# Nanobody design against an IS204/IS1001/IS1096/IS1165 family transposase

The target is a transposase IS204/IS1001/IS1096/IS1165 family protein from Micrococcales, possibly just one domain of it.

Target sequence: MPDATRCAAARPRSAVYCDRCDLLVGLDGLRVAGVERRGDGVLVIDAESPPGPVGCPECGVVAESAGRKVLVLTDAPMGGTPVRVRWRKRRWRCRQDGCGVRSFTEQNPAVAAANKALTARAVAWAVAQMRRETWIVSD

Starting nanobody, numbered sequentially along the chain: QVQLVESGGGLVQAGGSLRLSCAASGFTISDSAVAWYRQAPGKEREWVAAIRSYDDTTKYADSVKGRFTISRDNAKNTVYLQMNSLKPEDTAVYYCYVNYNLAYWGQGTQVTVSA

The predicted pose of the binder on its target:
């Protein structure tokens, strides 16, 4: 069976990201690095921003990479399938004298608000479900 | 939407000068630090200069100190890079950059310095 819809299947290691998965998944500003299906049927999407220079938000000077940290988010279902996103968030240090920012972490409000366990679209999906139920109750 | 548009690049002889402009839309330029980066063919993008938002403190990469000056015109919502005493090593695509919750890049403007 052809696996034209499969990301990274039998691909060389040099193809870390999947352009087709990026389009299908639609997480603005992130690249899909992998997709797996867990034994319980949950779809798990590995996503990250690619490496590149980033400037300190206070002083503008290029910041030092401080690695990445995984944030696990619940996403909106895809065709009824539960989805989790593992976001490898970038972290940085600012080493500039007189700068009030010592470290900072990647933010992407289009993907998820800070300190949330749900993607922005999972929140929107959940709100839509509650409004449907609230309409039934209030009538 | 946040947008950054660079202009002012071109071909210039060594020792010459150019002024690059970065026009911002979708946000107020004084609210963020603004930086210039450059990328020569086959090399990684490197930081060149930055101007801080609240007090206009400027910082420069060692390779451009004394030759380049970053400045901001809040009335025009624009940041400038004045490049003097240009060298062939300054040949690159120059990018305007802000970190305003997200990294935003301009499209770049080519600077070519002939020997």
């Amino acid at each position: 069976m052809p696996d034209a819809t499969r990301c990274a299947a039998a691909r060389p290691r040099s193809a870390v990201y999947c352009d087709r998965c990026d389009l299908l998944v639609g997480l603005d500003g992130l690249r899909v690095a992998g997709v797996e299906r867990r034994g319980d049927g949950v779809l798990v999407i590995d996503a990250e921003s690619p490496p590149g220079p980033v400037g300190c938000p206070e002083c503008g000077v290029v910041a030092e990479s401080a690695g990445r940290k995984v944030l696990v988010l619940t996403d909106a279902p895809m065709g009824g399938t539960p989805v989790r996103v593992r976001w490898r968030k970038r972290r940085w240090r600012c080493r500039q004298d007189g700068c009030g920012v010592r470290s900072f972490t990647e933010q992407n409000p289009a993907v998820a608000a800070a300190n949330k366990a749900l993607t922005a679209r999972a929140v929107a999906w959940a709100v839509a479900q509650m409004r449907r139920e609230t309409w039934i109750v209030s009538d | 939407q946040v947008q950054l548009v660079e202009s002012g690049g071109g071909l210039v002889q060594a020792g010459g000068s150019l002024r690059l402009s970065c026009a911002a839309s979708g946000f107020t330029i004084s609210d963020s630090a603004v930086a210039w980066y450059r990328q020569a063919p086959g090399k990684e993008r490197e930081w060149v200069a930055a101007i801080r938002s609240y007090d206009d403190t400027t910082k420069y990469a060692d390779s451009v100190k004394g030759r380049f000056t970053i400045s901001r015109d809040n009335a025009k919502n624009t940041v400038y890079l004045q490049m003097n005493s240009l060298k062939p090593e300054d040949t690159a695509v120059y990018y305007c950059y802000v970190n305003y919750n997200l990294a935003y890049w301009g499209q770049g403007t080519q600077v070519t310095v002939s020997a």

All structures and binding effects here are computed estimates, and only experiments could confirm them.

## Trial 1: A33T and N99W

The binder's Ala33, in CDR1, rests against the target's Cys59. Its Asn99, in CDR3, hydrogen bonds to the backbone of target Gly55 and touches Pro57. The binder with A33T and N99W is predicted to be a stronger hit than the starting design, and it becomes the best design so far.

Thr33 keeps the Cys59 contact, leans on target Glu58 and hydrogen bonds to its backbone. Trp99 gives up the bond to Gly55 but spreads across the target's Val54, Pro57, Trp92 and Phe104. Framework Tyr37 also gains hydrogen bonds to the backbone of target Gly60 and Val62, while a few contacts elsewhere lapse. Covering a hydrophobic patch and satisfying backbone polar groups could both help, and this trial cannot divide the credit.

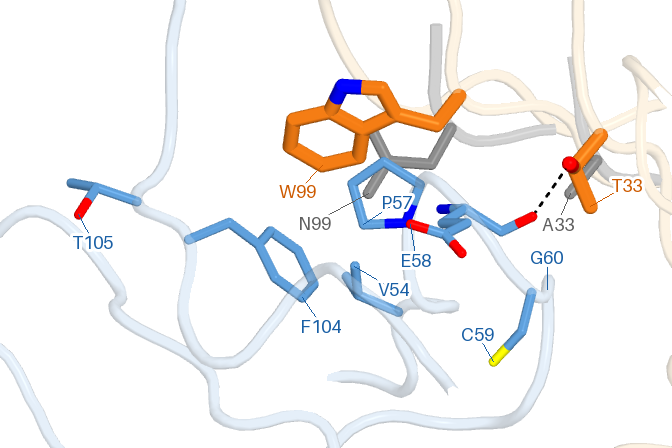
N99W and A33T near target Val54, Pro57, Glu58, Cys59 and Phe104, with old side chains in gray, new ones in orange and target residues in blue. In every panel, a dashed line is a polar contact in that particular model; the text goes by what most predictions agree on, which may be fewer bonds.

## Trial 2: T33M and Y97S

Binder Thr33 lies against target Glu58 and Cys59, while Tyr97, in CDR3, touches target Gly55 and hydrogen bonds to its backbone. The T33M and Y97S pair is flagged as probably far looser than the best design so far, and is dropped.

The prediction yields no reliable complex, so there are no new contacts to read. Methionine lacks threonine's hydroxyl and serine lacks tyrosine's reach, so either substitution could be responsible.

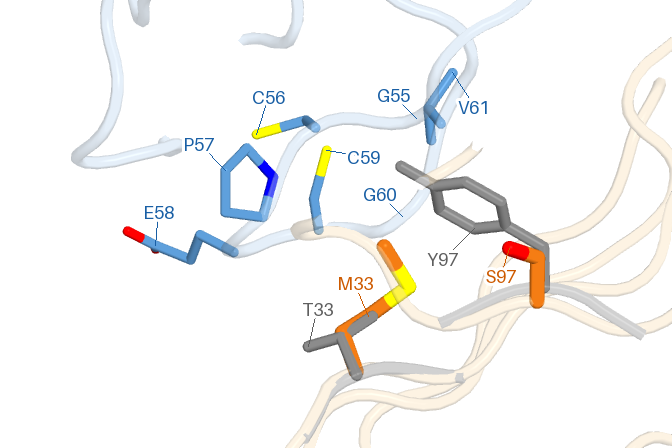
T33M and Y97S overlaid on the earlier design's pose, beside the target loop from Gly55 to Val61.

## Trial 3: T33W

T33W replaces the small CDR1 residue that bonds to the backbone of target Glu58 with the largest side chain available. This variant is expected to bind much less tightly than the best design so far, so Thr33 stays.

No dependable binding arrangement emerges. Since threonine already sits directly against the target loop, there is probably no room for an indole ring.

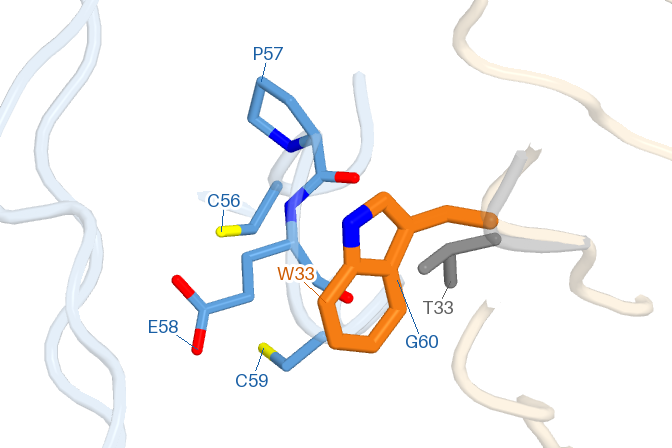
T33W overlaid on the earlier design's pose, beside target Pro57, Glu58, Cys59 and Gly60.

## Trial 4: T33K and L102V

T33K puts a positive charge at the binder position touching target Glu58 and Cys59. L102V shortens a CDR3 residue that only grazes target Gln107 and Pro109. Following these substitutions, the modelled complex shows severely impaired binding, and neither is kept.

The binder cannot be placed with any certainty. Lysine might in principle pair with Glu58, but its long chain may fit this close contact poorly. It is the likelier cause given how little Leu102 touches, although the two are not tested separately.

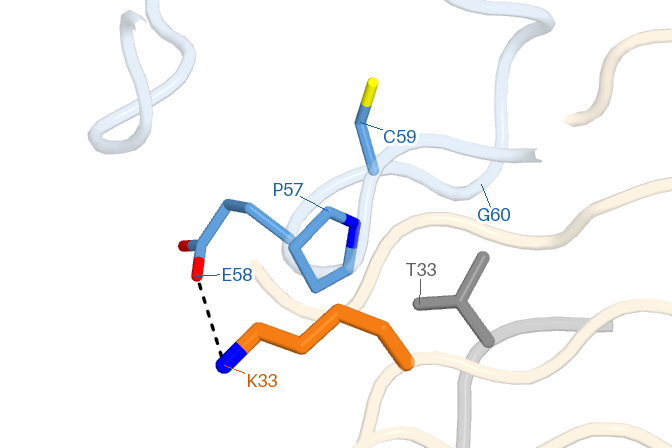
T33K beside target Pro57, Glu58, Cys59 and Gly60.

## Trial 5: S53R

The binder's Ser53, in CDR2, makes no consistent contact with the target, although its neighbors Arg52 and Tyr54 both touch target Glu58. S53R is predicted to leave the nanobody better able to bind, and it is carried forward.

Arg53 forms a salt bridge with Glu58, while Arg52 and Tyr54 largely let go of that residue. Binder Lys59 also picks up a hydrogen bond to target Gln96. Position 53 seems to offer a long, positive side chain a good approach to the carboxylate, enough to outweigh the contacts surrendered.

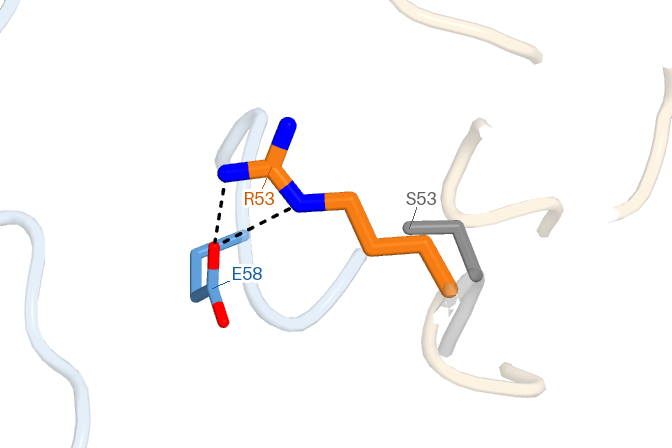
S53R beside the target's Glu58.

## Trial 6: T33N

T33N exchanges the binder threonine lying against target Glu58 and Cys59 for another fairly small polar residue. The binder with T33N is computed to be a far weaker hit than the best design so far, and is set aside.

The modelling does not settle on a complex. Hydrogen bonding capacity alone appears insufficient here: asparagine's flat amide projects farther than threonine's hydroxyl and methyl, and may not fit the same space.

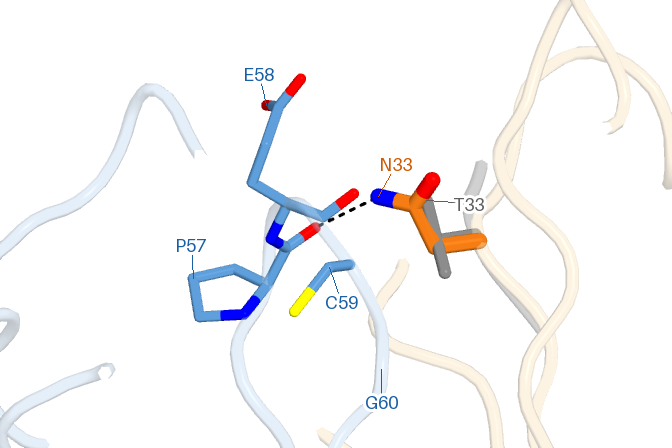
T33N next to the target segment from Pro57 to Gly60.

## Trial 7: T33Y

T33Y keeps a hydroxyl at the binder position that bonds to the backbone of target Glu58, but mounts it on an aromatic ring. It is flagged as probably much looser than the best design so far, and Thr33 remains.

Again there is no trustworthy structure to inspect. Tyrosine's hydroxyl lies far from its main chain, and the ring probably crowds the target loop. Together with the tryptophan and asparagine variants, this suggests a tight size limit.

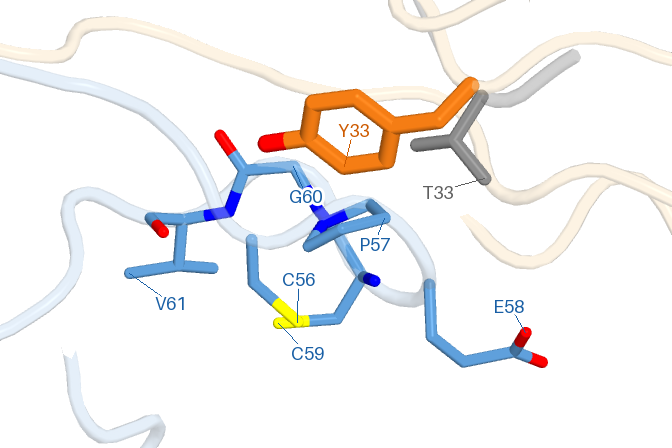
T33Y overlaid on the earlier design's pose, with target residues Cys56 to Val61.

## Trial 8: Y97N

Binder Tyr97 lies against target Val54 and Gly55 and hydrogen bonds to the Gly55 backbone. The Y97N variant is predicted to bind far less tightly than the best design so far, and is not retained.

Asn97 makes no lasting contact with the target. Binder Tyr37 also loses its hold on target Gly60 and Val62, touching Pro53 instead, while binder Thr33 and Trp47 find new backbone hydrogen bonds. Asparagine is probably too short to reach Gly55, and the wider rearrangement suggests that the tyrosine helps seat the whole target loop.

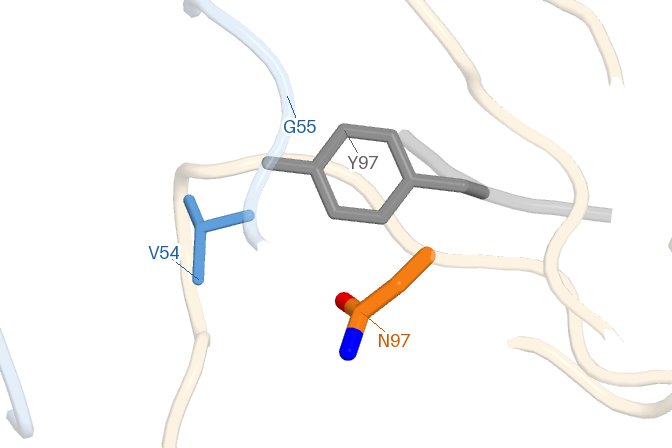
Y97N beside target Val54 and Gly55.

## Trial 9: W99E

The binder's Trp99 covers target Val54, Pro57, Trp92 and Phe104. Following W99E, the complex is predicted to show greatly impaired binding, so the tryptophan stays.

No credible docked arrangement is found. Glutamate would remove the broad nonpolar surface and bring a charge against hydrophobic side chains, where shedding its water is likely to be costly.

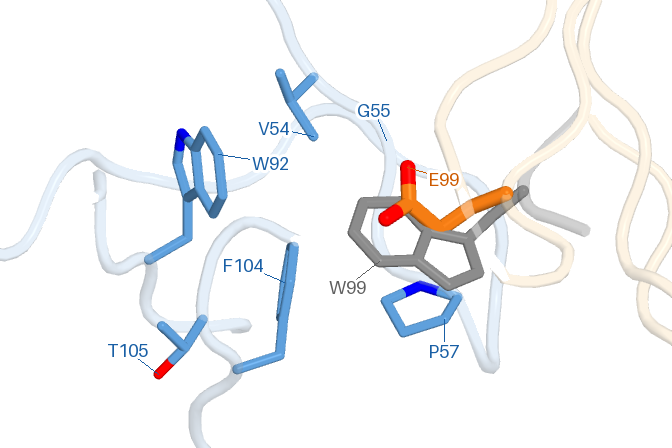
W99E near target Val54, Pro57, Trp92 and Phe104.

## Trial 10: N101M and L102Y

These CDR3 positions sit at the edge of the interface, where binder Asn101 brushes target Gln107 and Leu102 brushes Gln107 and Pro109. N101M with L102Y is expected to leave the nanobody about as able to bind as the best design so far, and the pair is not adopted.

Met101 stays in only marginal contact with Gln107. Tyr102 settles more fully against Gln107 and Pro109, but binder Trp99 loses contact with target Trp92. A gain at the edge may be offset by a loss in the hydrophobic patch, though the separate effects cannot be read from this pair.

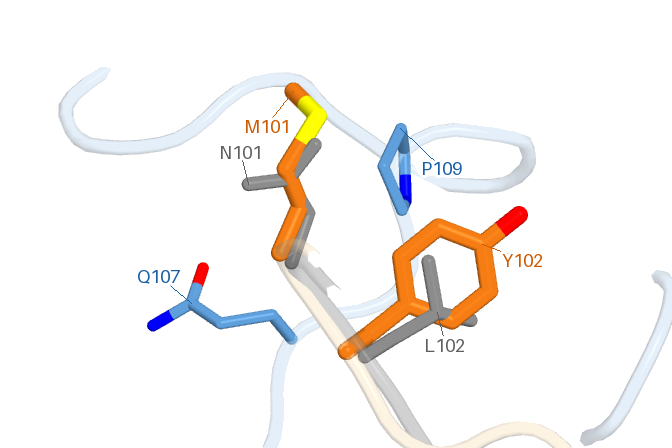
L102Y and N101M beside target Gln107 and Pro109.

## Trial 11: K59V

Binder Lys59, in CDR2, hydrogen bonds to the target's Gln96. The binder with K59V is predicted to be a weaker hit than the best design so far, and the lysine is kept.

Val59 rests against target Val61 but can neither reach Gln96 nor donate a side-chain hydrogen bond. The small hydrophobic contact apparently does not repay the loss of the polar one.

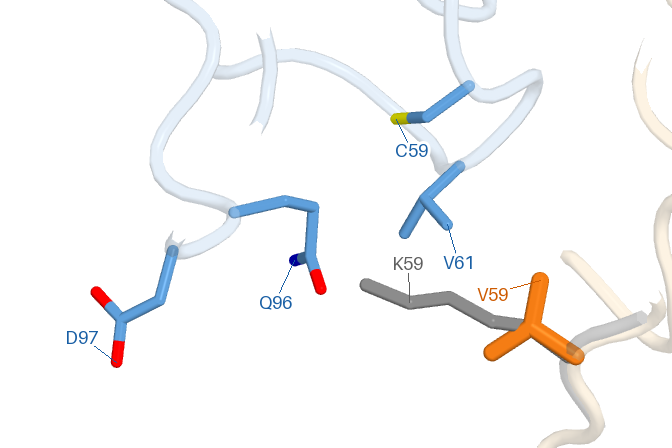
K59V near target Cys59, Val61, Gln96 and Asp97.

## Trial 12: R53Y and Y97S

Binder Arg53 forms the salt bridge with target Glu58, and Tyr97 holds target Val54 and Gly55. The R53Y and Y97S combination is flagged as probably far looser than the best design so far, and is discarded.

Tyr53 only skims Glu58, Ser97 has no stable partner, and the nanobody sits differently on the target. Binder Thr33 leaves target Cys59 and Tyr37 loses its backbone hydrogen bonds, although Arg52 returns to Glu58. Both substitutions remove an interaction, so the cost of losing the salt bridge alone is unknown.

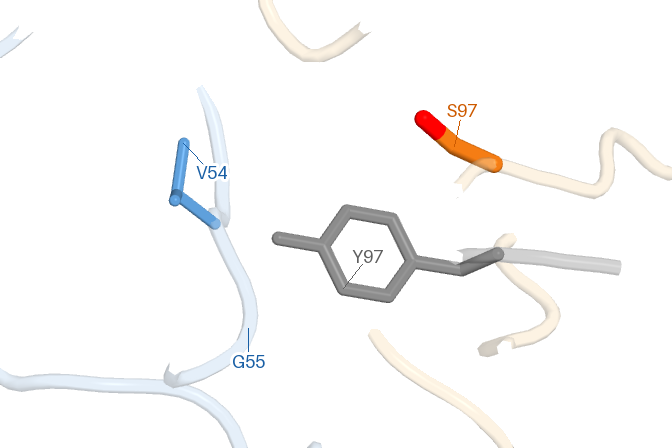
Y97S next to target Val54 and Gly55.

## Trial 13: T33L and R52S

Binder Thr33 fits against target Glu58 and Cys59, whereas Arg52, in CDR2, makes only glancing contact with Glu58. The variant with T33L and R52S is computed to bind much less tightly than the best design so far, and neither substitution goes forward.

The placement of the binder is too uncertain to assign contacts. Leucine is larger than threonine and has no hydroxyl, which fits the earlier pattern at position 33. Removing a positive charge near Glu58 could also contribute.

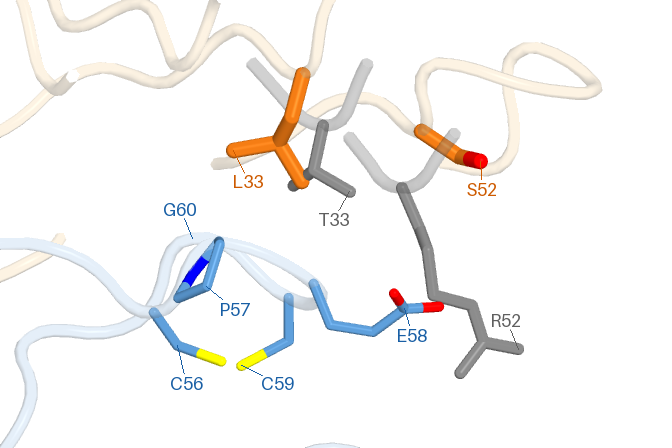
T33L and R52S near the target segment from Cys56 to Gly60.

## Trial 14: Y97S

Y97S is now made alone, replacing the binder ring that meets target Val54 and bonds to the Gly55 backbone. Following Y97S, the modelled complex shows sharply impaired binding, and Tyr97 is retained.

Ser97 fails to engage the target and the nanobody moves. As with asparagine, binder Tyr37 loses its bonds to target Gly60 and Val62, and here Thr33 also slips off target Cys59. A hydroxyl seems of little use without the ring that carries it to the target. This substitution could by itself account for the large predicted losses in trials 2 and 12.

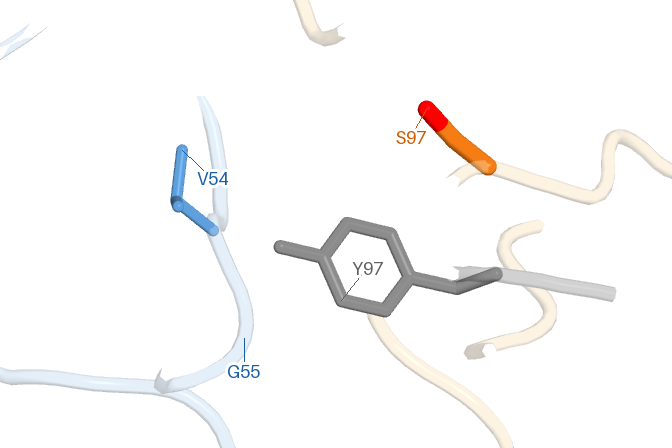
Y97S with the target's Val54 and Gly55.

## Trial 15: W99I

W99I puts a smaller, branched hydrophobic residue in place of the binder tryptophan spanning target Val54, Pro57, Trp92 and Phe104. It is predicted to leave the nanobody far less able to bind than the best design so far, and is not kept.

Of that patch, Ile99 reaches only Pro57. Binder Tyr37 loses its bond to target Val62 and Lys59 its bond to target Gln96, with only modest new contacts elsewhere. Hydrophobicity alone appears inadequate, and the position probably needs the breadth of the indole ring.

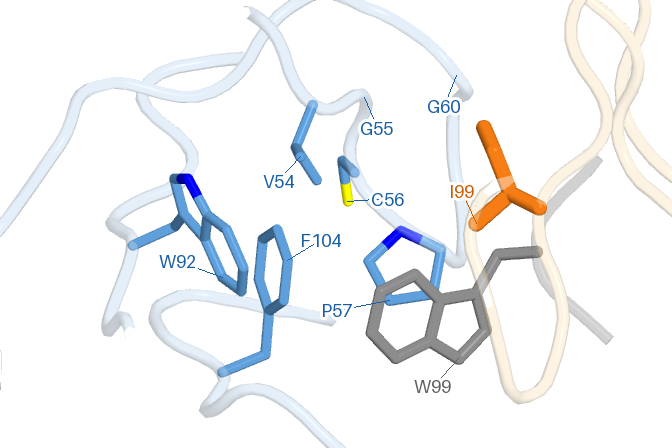
W99I near target Val54, Pro57, Trp92 and Phe104.

## Trial 16: L102Y

Binder Leu102 lightly touches target Gln107 and Pro109, and L102Y is now made with Asn101 left in place. The binder with L102Y is predicted to be a stronger hit than the best design so far, and takes its place.

Tyr102 lies against target Asn108 and Pro109, and binder Trp99 adds a contact with target Gln107 while keeping Trp92. Closer engagement of this target loop probably explains the gain. The comparison with trial 10 suggests that N101M cancels the benefit there.

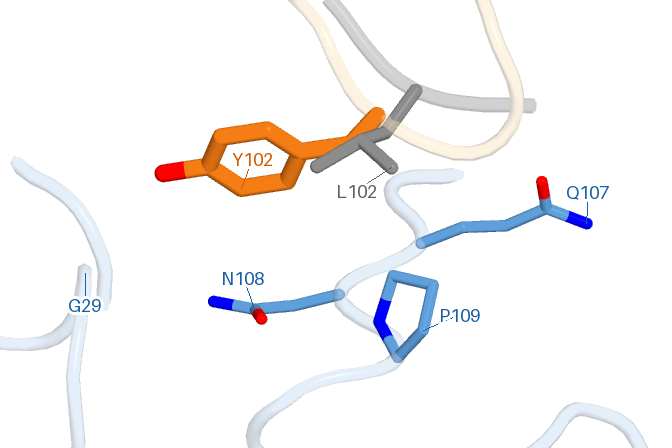
L102Y near target Gly29, Gln107, Asn108 and Pro109.

## Trial 17: Y102T

Y102T replaces the binder ring resting on target Asn108 and Pro109 with a small polar side chain. The variant is flagged as probably indistinguishable in binding from the best design so far, so Tyr102 stays.

Thr102 keeps the Pro109 contact and hydrogen bonds to the backbone of target Gln107. That bond may make up for the lost ring surface, which suggests that this position can engage the loop in more than one way.

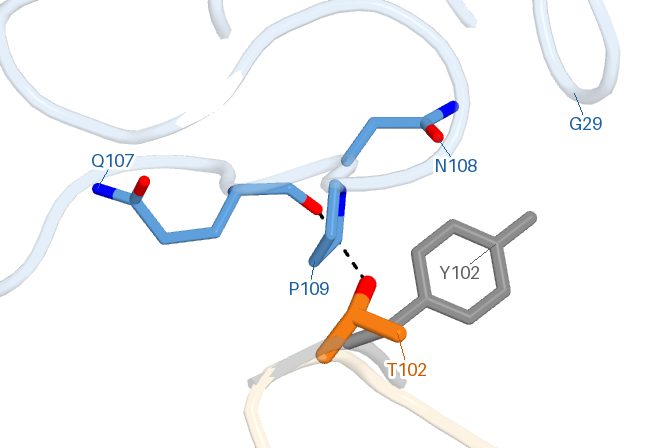
Y102T near target Gly29, Gln107, Asn108 and Pro109.

## The resulting design

The overall best is the design from trial 16, carrying A33T, S53R, N99W and L102Y. It is predicted to bind far better than the starting nanobody, and its interface is modelled with confidence.

Final sequence: QVQLVESGGGLVQAGGSLRLSCAASGFTISDSTVAWYRQAPGKEREWVAAIRRYDDTTKYADSVKGRFTISRDNAKNTVYLQMNSLKPEDTAVYYCYVWYNYAYWGQGTQVTVSA

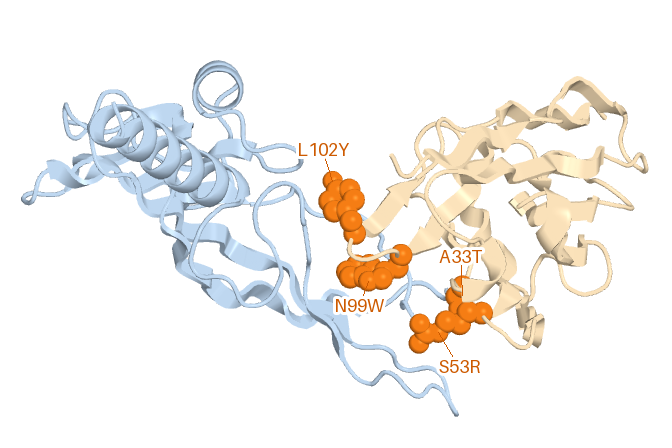
The whole final complex, with the target in pale blue, the binder in pale orange and the side chains that differ from the start as orange spheres.

## What this target wants from a binder

The predictions favor a binder that grips the target loop from Pro53 to Val62, largely through its backbone, and covers the adjoining hydrophobic patch. Binder positions 33, 97 and 99 are the most sensitive of those tested. Position 33 favors a compact threonine against target Glu58 and Cys59. Position 97 favors tyrosine, which has the reach to bond to target Gly55. Position 99 favors tryptophan, broad enough to span target Val54, Pro57, Trp92 and Phe104.

Around this core, the predictions favor long, positive side chains in CDR2, with Arg53 pairing with target Glu58 and Lys59 bonding to target Gln96. Binder position 102 accepts tyrosine or threonine against the target's Gln107 to Pro109 loop. Framework Tyr37, Arg45 and Trp47 also line the modelled interface and look worth preserving, though none is varied here.

The predictions argue against anything larger than threonine at binder position 33, short side chains at 97, a charged or smaller aliphatic residue at 99, and valine at 59. Methionine at 101 appears to offer no benefit.